The starting design is an 85-residue helical minibinder, modelled against a nuclear transport factor 2 family protein from Kitasatospora purpeofusca. All structures and changes in binding here are predictions, not measurements.

Target sequence: MSETGAQHYGAVALRHQYEAMTVGDMEQVVRHFAADLHYEEPSLGVVAHSPGEIAKGYQPWLTCARFTFPVLDAFGAGTRAALRWEMHGTILREMPGLVTPDHIGRTFIIHGATTAQFNDEQLIDRCGCYWDLGSFSAQFR

Starting design: MLSEEEKEKAKLRIFRLIYKIIMKYDSLSDDDIRDILDEIVDILKEINDKSFIEYVKNYFKEIKKEYGNNDAFDEFIDKLDELLS

In silico complex, binder last:
């Protein structure tokens, strides 16, 4: 196990988490979270405190899109890690306020980054997921 | 009266409120949910687009099936029906 860099345990965990999201395996995604955590996603204006809440946050996306999460870079040091990702998707259904029926079949790319703090059990107990909602919605104009 | 750009931004605000309900459903009180839904009603009144109001109503009828009976959703749907009448 590497002490820093891409093979650091936190970087490996984040990469696994995003690979699990790509295949739709939410059990493998949420296993990396502590039972009580602070998760923020400012683009959506939400703070979650449990793995269950985070999993529910994927339901609108799973309803309206098919997608993958290419991982561009991951690194860790100490009890912290970060990951640069993209979300590549295709709109399958409308979603009120986000996408309309005219958008069905269009593709999109979201660019983002995630930071994580790990506890003594090597579970994420503080996490931030950062991307831009406005640049997402602009793709369908 | 909102411009088309202002209407699109307001619709994004509605999406963020819907998202909060979905993500936080198990931890929000019924009164918290009502407050969020009342904000959605206010934004829908300002947009004043009946086809979009109908779309939001139909969406909430679908998610109501998943979350079971909740008086807050029934009250919201009734308010949307008033806007559509």
């Amino acid at each position: 196990m590497s002490e820093t860099g891409a093979q650091h345990y936190g970087a490996v965990a984040l990469r696994h988490q995003y690979e699990a999201m790509t295949v739709g395996d939410m059990e493998q995604v949420v296993r990396h979270f502590a039972a009580d955590l602070h998760y923020e996603e400012p683009s959506l204006g939400v703070v979650a405190h449990s793995p269950g809440e985070i999993a529910k946050g994927y339901q609108p996306w799973l309803t309206c899109a098919r997608f993958t999460f290419p991982v561009l870079d991951a690194f860790g040091a100490g009890t912290r890690a970060a990951l640069r990702w993209e979300m590549h998707g295709t709109i399958l259904r409308e979603m009120p306020g986000l996408v309309t029926p005219d958008h069905i079949g269009r593709t999109f790319i979201i660019h983002g980054a995630t930071t994580a703090q790990f506890n003594d059990e090597q579970l994420i107990d503080r996490c931030g997921c950062y991307w831009d909602l406005g640049s997402f919605s602009a793709q369908f104009r | 009266m909102l411009s088309e750009e202002e209407k699109e931004k307001a619709k994004l605000r509605i999406f963020r409120l819907i998202y909060k309900i979905i993500m936080k459903y198990d931890s929000l009180s019924d009164d918290d949910i009502r407050d969020i839904l009342d904000e959605i009603v206010d934004i829908l009144k300002e947009i004043n687009d009946k086809s979009f109001i109908e779309y939001v109503k139909n969406y909430f009828k679908e998610i109501k099936k998943e979350y079971g009976n909740n008086d807050a959703f029934d009250e919201f749907i009734d308010k949307l029906d008033e806007l559509l009448s």

Target residues are labelled as such; all others belong to the binder. Helix 1 supplies most of the interface. Phe15 and Ile18 rest on the target's Met95–Leu98 loop, joined by Phe52 and Tyr59 from helix 3. Arg16, Tyr19, Ile22 and Met23 cover a surface that includes target Leu44, Val46 and Pro60. At one end Leu12 meets target Leu133, and at the other Lys24 and Ser27 make polar contacts with target Glu53. This design is the first running best.

## Candidate 1: F15V, I18F

F15V shrinks the side chain lying on target Met95, Gly97 and Leu98, while I18F enlarges the one on target Pro96. Predicted binding is far weaker. Val15 falls short of target Met95, and Phe18 finds no lasting partner. Thinner coverage of the loop is the likely cost, though either mutation could be responsible.

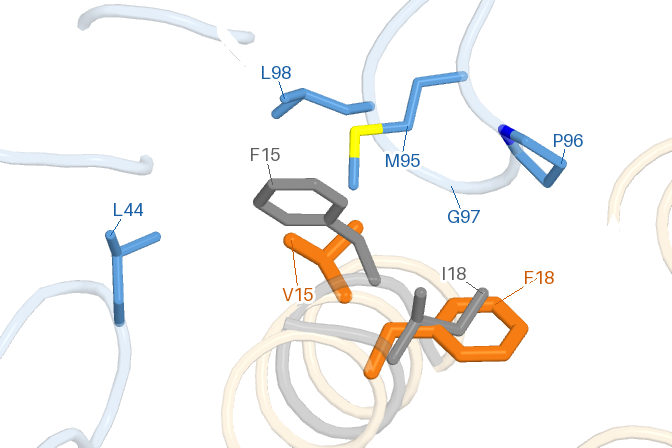
F15V and I18F by target Leu44 and Met95–Leu98, with old side chains gray, new ones orange and target residues blue. In every panel, a dashed line is a polar contact in that particular model; some don't hold up in repeat predictions, and the text doesn't count them.

## Candidate 2: F15T, K20M

F15T removes the same ring from the loop, and K20M replaces a lysine that grazes target Val46. Computed binding goes down. Thr15 hydrogen-bonds to the backbone of target Pro96 and Leu98, while Met20 makes no stable contact. The new bonds probably do not repay the lost nonpolar packing.

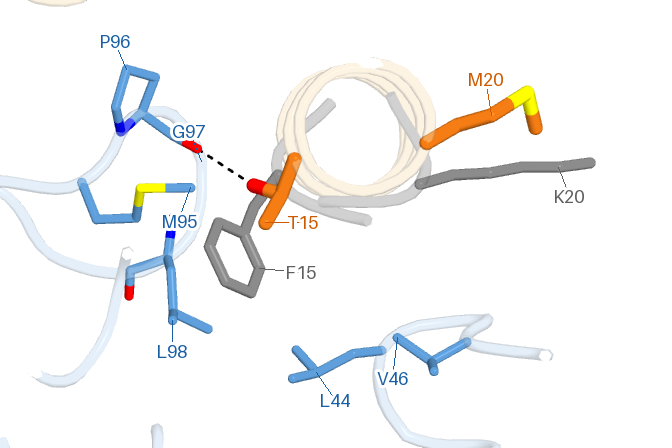
F15T and K20M with target Leu44, Val46 and Met95–Leu98.

## Candidate 3: F15L, Y19D

F15L alters the loop contact again. Y19D replaces a tyrosine that covers target Leu44, Val46 and Pro60 and hydrogen-bonds to the backbone of target Gly57. The calculation strongly disfavors the pair. No reliable pose emerges, so contacts cannot be read, but burying a charged aspartate on this nonpolar patch would plausibly be costly.

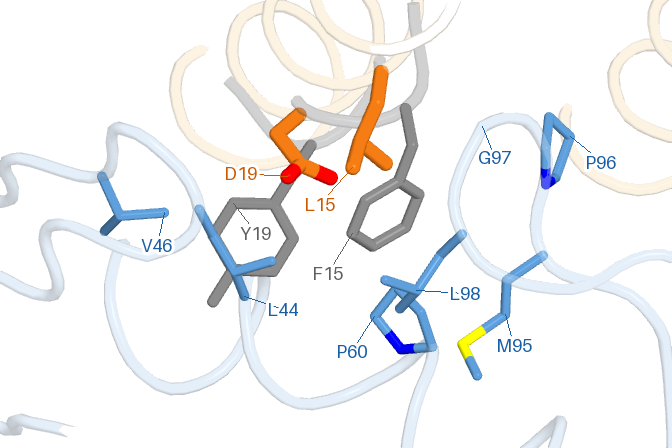
F15L and Y19D with target Leu44, Val46, Pro60 and Met95–Leu98.

## Candidate 4: I18V, E62D

I18V trims a residue touching target Pro96, and E62D shortens one with no steady partner. The candidate scores below the running best. Neither new residue holds the target, and Tyr59 loses target Met95, again suggesting a looser grip on the loop.

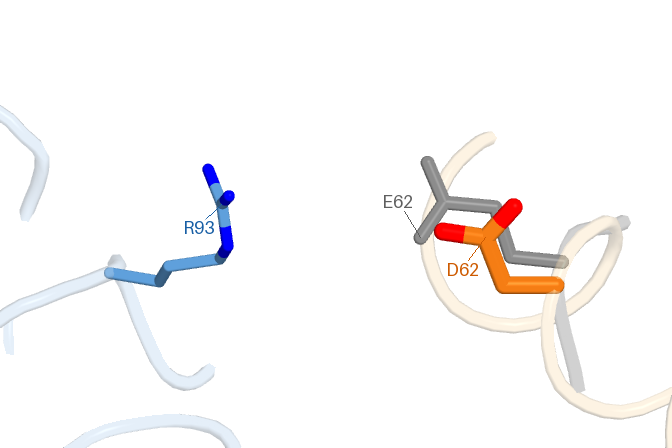
E62D and target Arg93.

## Candidate 5: K20R, D26E

K20R and D26E preserve the charges of residues that skim target Val46 and Lys56, respectively. Predicted binding is about the same, and neither is kept. Arg20 only brushes target Gly45 and Val46, and Glu26 has no lasting contact, so there seems little to gain or lose.

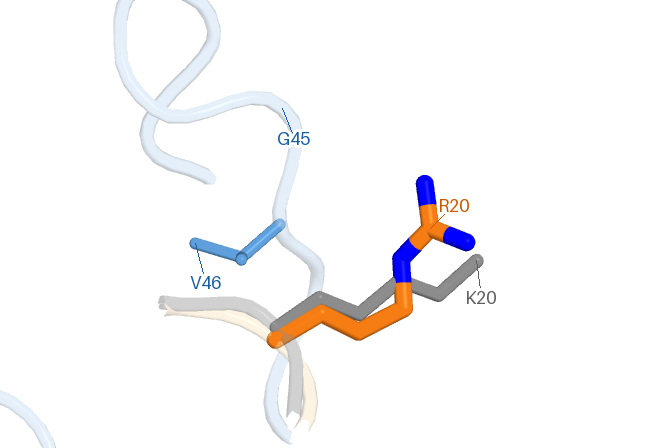
K20R beside target Gly45 and Val46.

## Candidate 6: F15L, R16Y

F15L puts leucine on the loop, this time with R16Y. Arg16 lies against target Leu44 and hydrogen-bonds to the backbone of target Pro42 and Ser43. The modelled interaction is essentially unchanged, and the running best stays. Leu15 retains all three loop contacts, while Tyr16 rests on target Leu44 and Gly45 without the backbone bonds. Leucine appears large enough here, which points to Asp19 as the main problem in candidate 3.

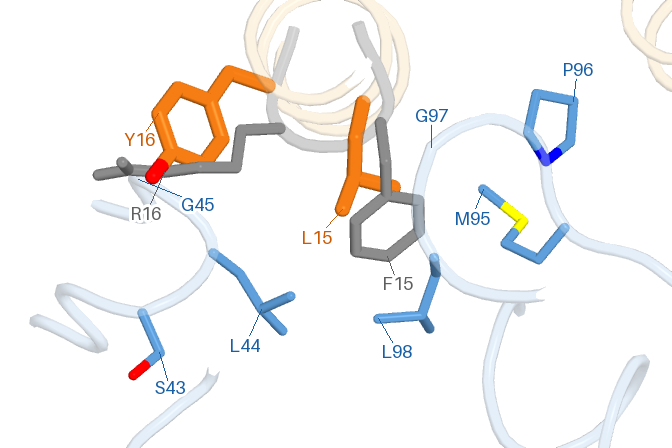
F15L and R16Y with target Ser43–Gly45 and Met95–Leu98.

## Candidate 7: I18F, Y55W

I18F and Y55W add bulk around target Pro96, which Ile18 presses against and Tyr55 just reaches. The modelled interaction gets weaker. Trp55 hydrogen-bonds to target Glu94 and spreads over target Pro96 and Val99–Pro101. However, Phe18 has no steady contact, Phe52 leaves the loop and Tyr59 loses target Met95. The larger rings may displace useful neighbors.

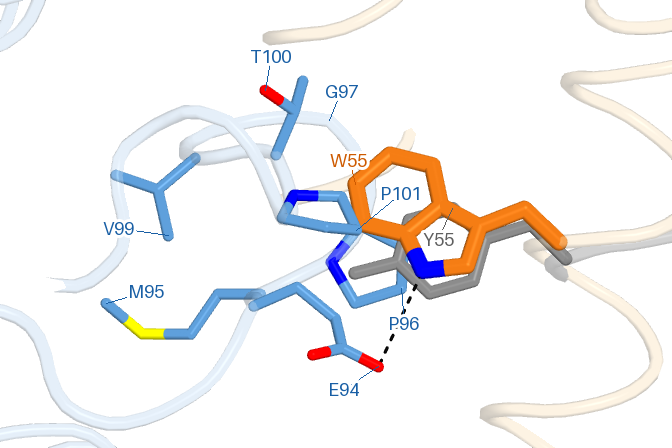
Y55W with target Glu94–Gly97 and Val99–Pro101.

## Candidate 8: K20I, Y55H

K20I and Y55H change residues in glancing contact with target Val46 and Pro96, respectively. Computed binding holds about level, and the pair is not retained. Ile20 remains marginal, while His55 hydrogen-bonds to target Glu94 and meets target Pro101. Tyr59 loses target Met95, perhaps offsetting those additions.

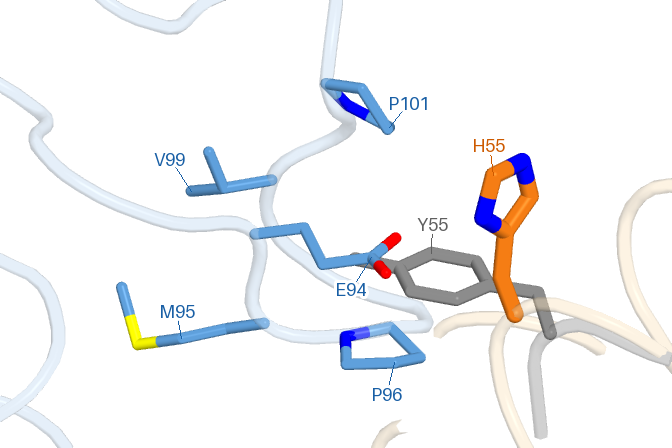
Y55H with target Glu94–Pro96, Val99 and Pro101.

## Candidate 9: R16K, Y19V

R16K replaces the arginine bonded to the backbone of target Pro42 and Ser43. Y19V removes the ring spanning target Leu44, Val46, Gly57 and Pro60. Predicted binding is stronger, and this becomes the running best.

Both positions lose their hydrogen bonds: Lys16 keeps target Leu44, and Val19 lightly touches target Val46 and Pro60. Meanwhile Phe15 gains target Pro60 and Ile22 gains target Lys56. A small nonpolar residue at 19 may let the helix settle more comfortably, without the penalty of a charge, although the two mutations are not tested separately.

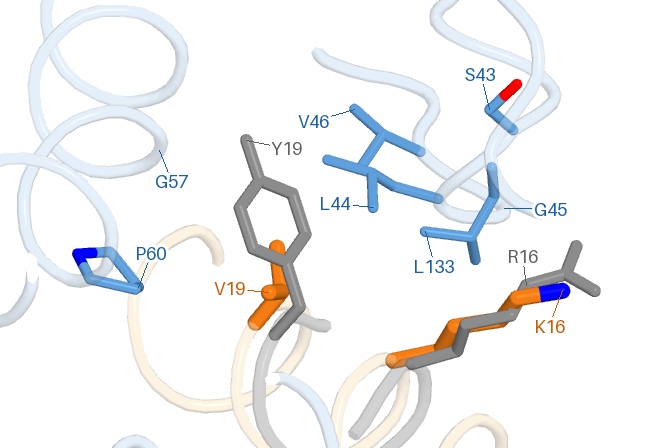
Y19V and R16K with target Ser43–Val46, Gly57 and Pro60.

## Candidate 10: L12K, F52W

With Lys16 and Val19 carried forward, L12K adds charge to the residue on target Leu133, and F52W enlarges the ring on target Pro96 and Gly97. This scores below the running best. Both residues keep their partners, while Lys11 loses target Gly97 and Ile18 gains target Pro96. The contacts explain little, though lysine may suit a leucine neighbor poorly.

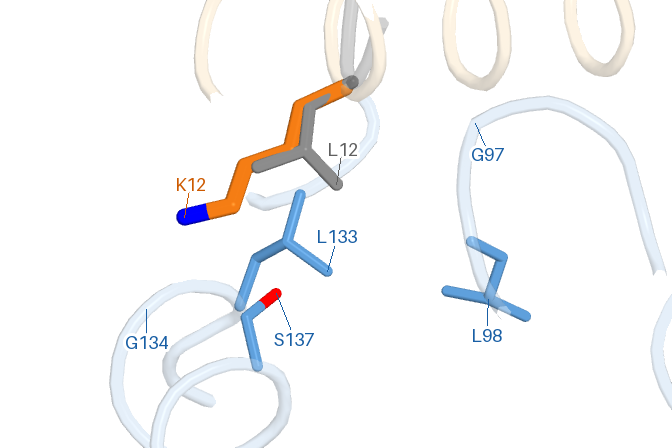
L12K with target Gly97, Leu98, Leu133 and Ser137.

## Candidate 11: I22Q, Y25I

I22Q puts a polar residue where isoleucine meets target Lys56, Gln59 and Pro60. Y25I replaces a tyrosine with no stable contact. The calculation shows no clear preference, so the running best stands. Gln22 keeps only target Pro60, but Ile25 picks up target Lys56, and Ile18 and Met23 add contacts, possibly balancing the loss.

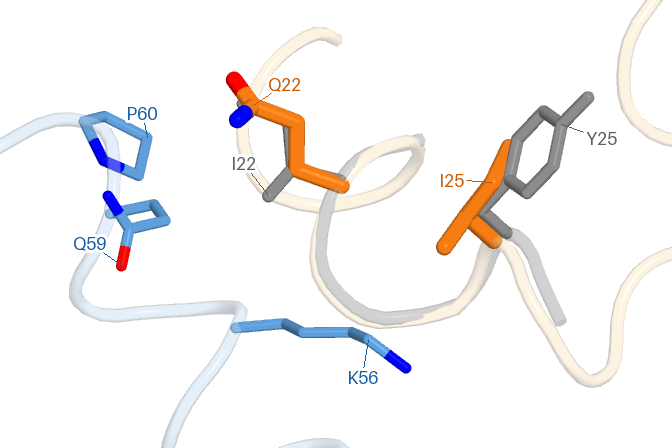
I22Q and Y25I with target Lys56, Gln59 and Pro60.

## Candidate 12: F15Y, F52Y

F15Y and F52Y each add a hydroxyl. Phe15 now bridges the loop and target Leu44 and Pro60, while Phe52 sits on target Pro96 and Gly97. Computed binding goes down. Tyr15 keeps the same partners, but Tyr52 trades its packing for a hydrogen bond to the backbone of target Gly97. That trade, or the cost of burying a hydroxyl, may be responsible.

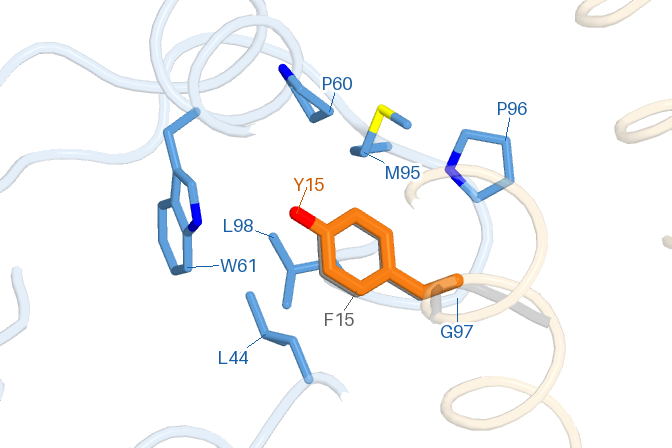
F15Y with target Leu44, Pro60, Trp61 and Met95–Leu98.

## Candidate 13: I22L, Y59K

I22L reshapes the side chain on target Lys56, Gln59 and Pro60, and Y59K replaces the ring on target Met95 and Pro96. Predicted binding hardly moves, and neither is kept. Leu22 holds only target Pro60. Lys59 retains both loop contacts, presumably because its long carbon chain can stand in for the ring.

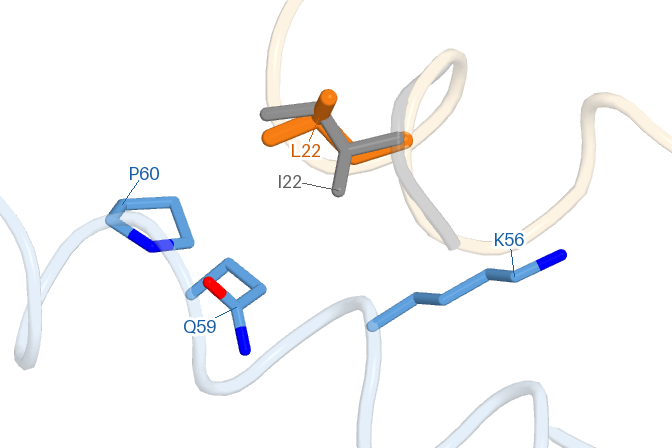
I22L with target Lys56, Gln59 and Pro60.

## Candidate 14: Y55N, Y59F

Y55N shortens the residue touching target Pro101, and Y59F strips the hydroxyl from the ring on target Met95 and Pro96. The modelled interaction gets much weaker. The binder adopts a different pose, with Phe59 on a patch around target Phe75 and Ala81, and Asn55 at its fringe. This suggests that the pair undermines the original placement, but does not show which mutation matters.

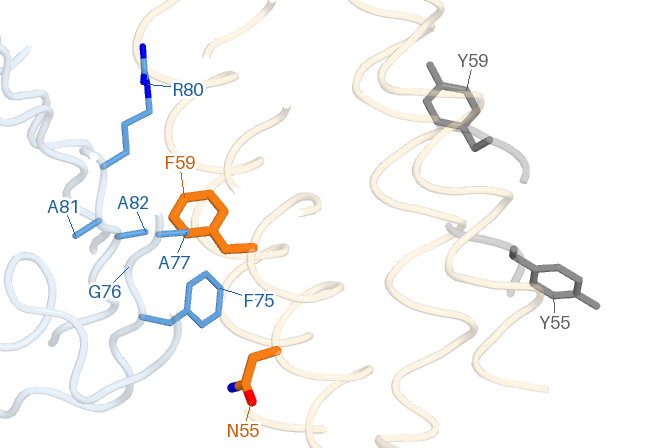
Y59F and Y55N near target Phe75–Ala77 and Arg80–Ala82, with the old binder laid onto the new pose.

## Candidate 15: E8Q, Y59T

E8Q neutralizes a glutamate that forms a salt bridge with target Arg141, and Y59T shortens the residue on target Met95 and Pro96. The pair is disfavored by the calculation. Gln8 has no steady partner, and Thr59 reaches only target Pro96. Both the missing charge pair and the reduced loop coverage could contribute.

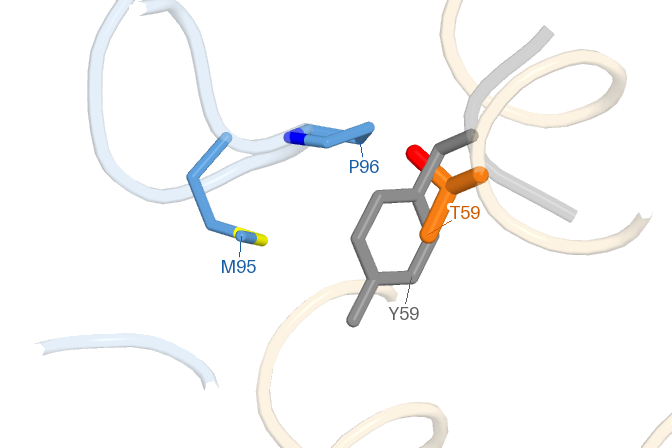
Y59T with target Met95 and Pro96.

## Candidate 16: I22Q, Y55M

I22Q again replaces the isoleucine on target Lys56, Gln59 and Pro60, while Y55M swaps the ring on target Pro101 for a flexible chain. Computed binding goes up, and both mutations are kept.

Gln22 holds target Pro60, and Met55 lies across target Glu94, Pro96 and Pro101. Ile18 and Val56 gain target Pro96, and Met23 regains target Glu53. Methionine may fit the loop without disturbing its neighbors. The level result with I22Q in candidate 11 hints that Y55M matters more, but no variant isolates it.

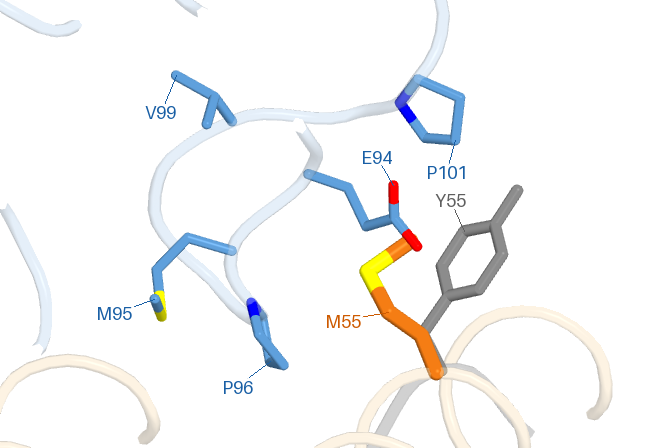
Y55M with target Glu94–Pro96, Val99 and Pro101.

## What the target wants

Candidate 16 is the overall best, carrying R16K, Y19V, I22Q and Y55M. Its predicted binding is far stronger than the starting design's, and its interface is modelled with confidence.

Final design: MLSEEEKEKAKLRIFKLIVKIQMKYDSLSDDDIRDILDEIVDILKEINDKSFIEMVKNYFKEIKKEYGNNDAFDEFIDKLDELLS

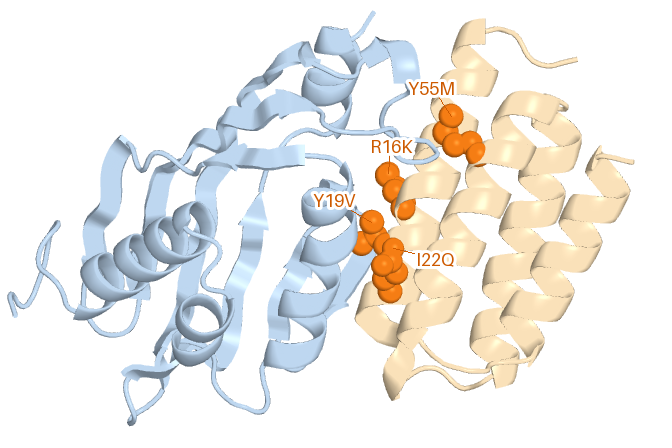
The final complex, with the target pale blue, the binder pale orange and side chains changed from the start as orange spheres.

The predictions favor nonpolar coverage of the target's Met95–Leu98 loop. Position 15 suits phenylalanine, with leucine apparently tolerated, supported by Ile18, Phe52, a flexible Met55 and Val56. Position 59 seems to need the reach of tyrosine or lysine. Near target Pro60, a small nonpolar Val19 is favored together with Lys16, while position 22 accepts several side chains, as does the marginal position 20. The best model also retains nonpolar Leu12 and Met23, and salt bridges from Glu8, Lys24, Asp26 and Glu62 to target Arg141, Glu53, Lys56 and Arg93, respectively.

Although mutations come in pairs, the calculations argue against small or hydroxyl-bearing residues at 15, resizing Ile18, aspartate at 19, enlarging Phe52, and giving up loop packing for extra hydrogen bonds.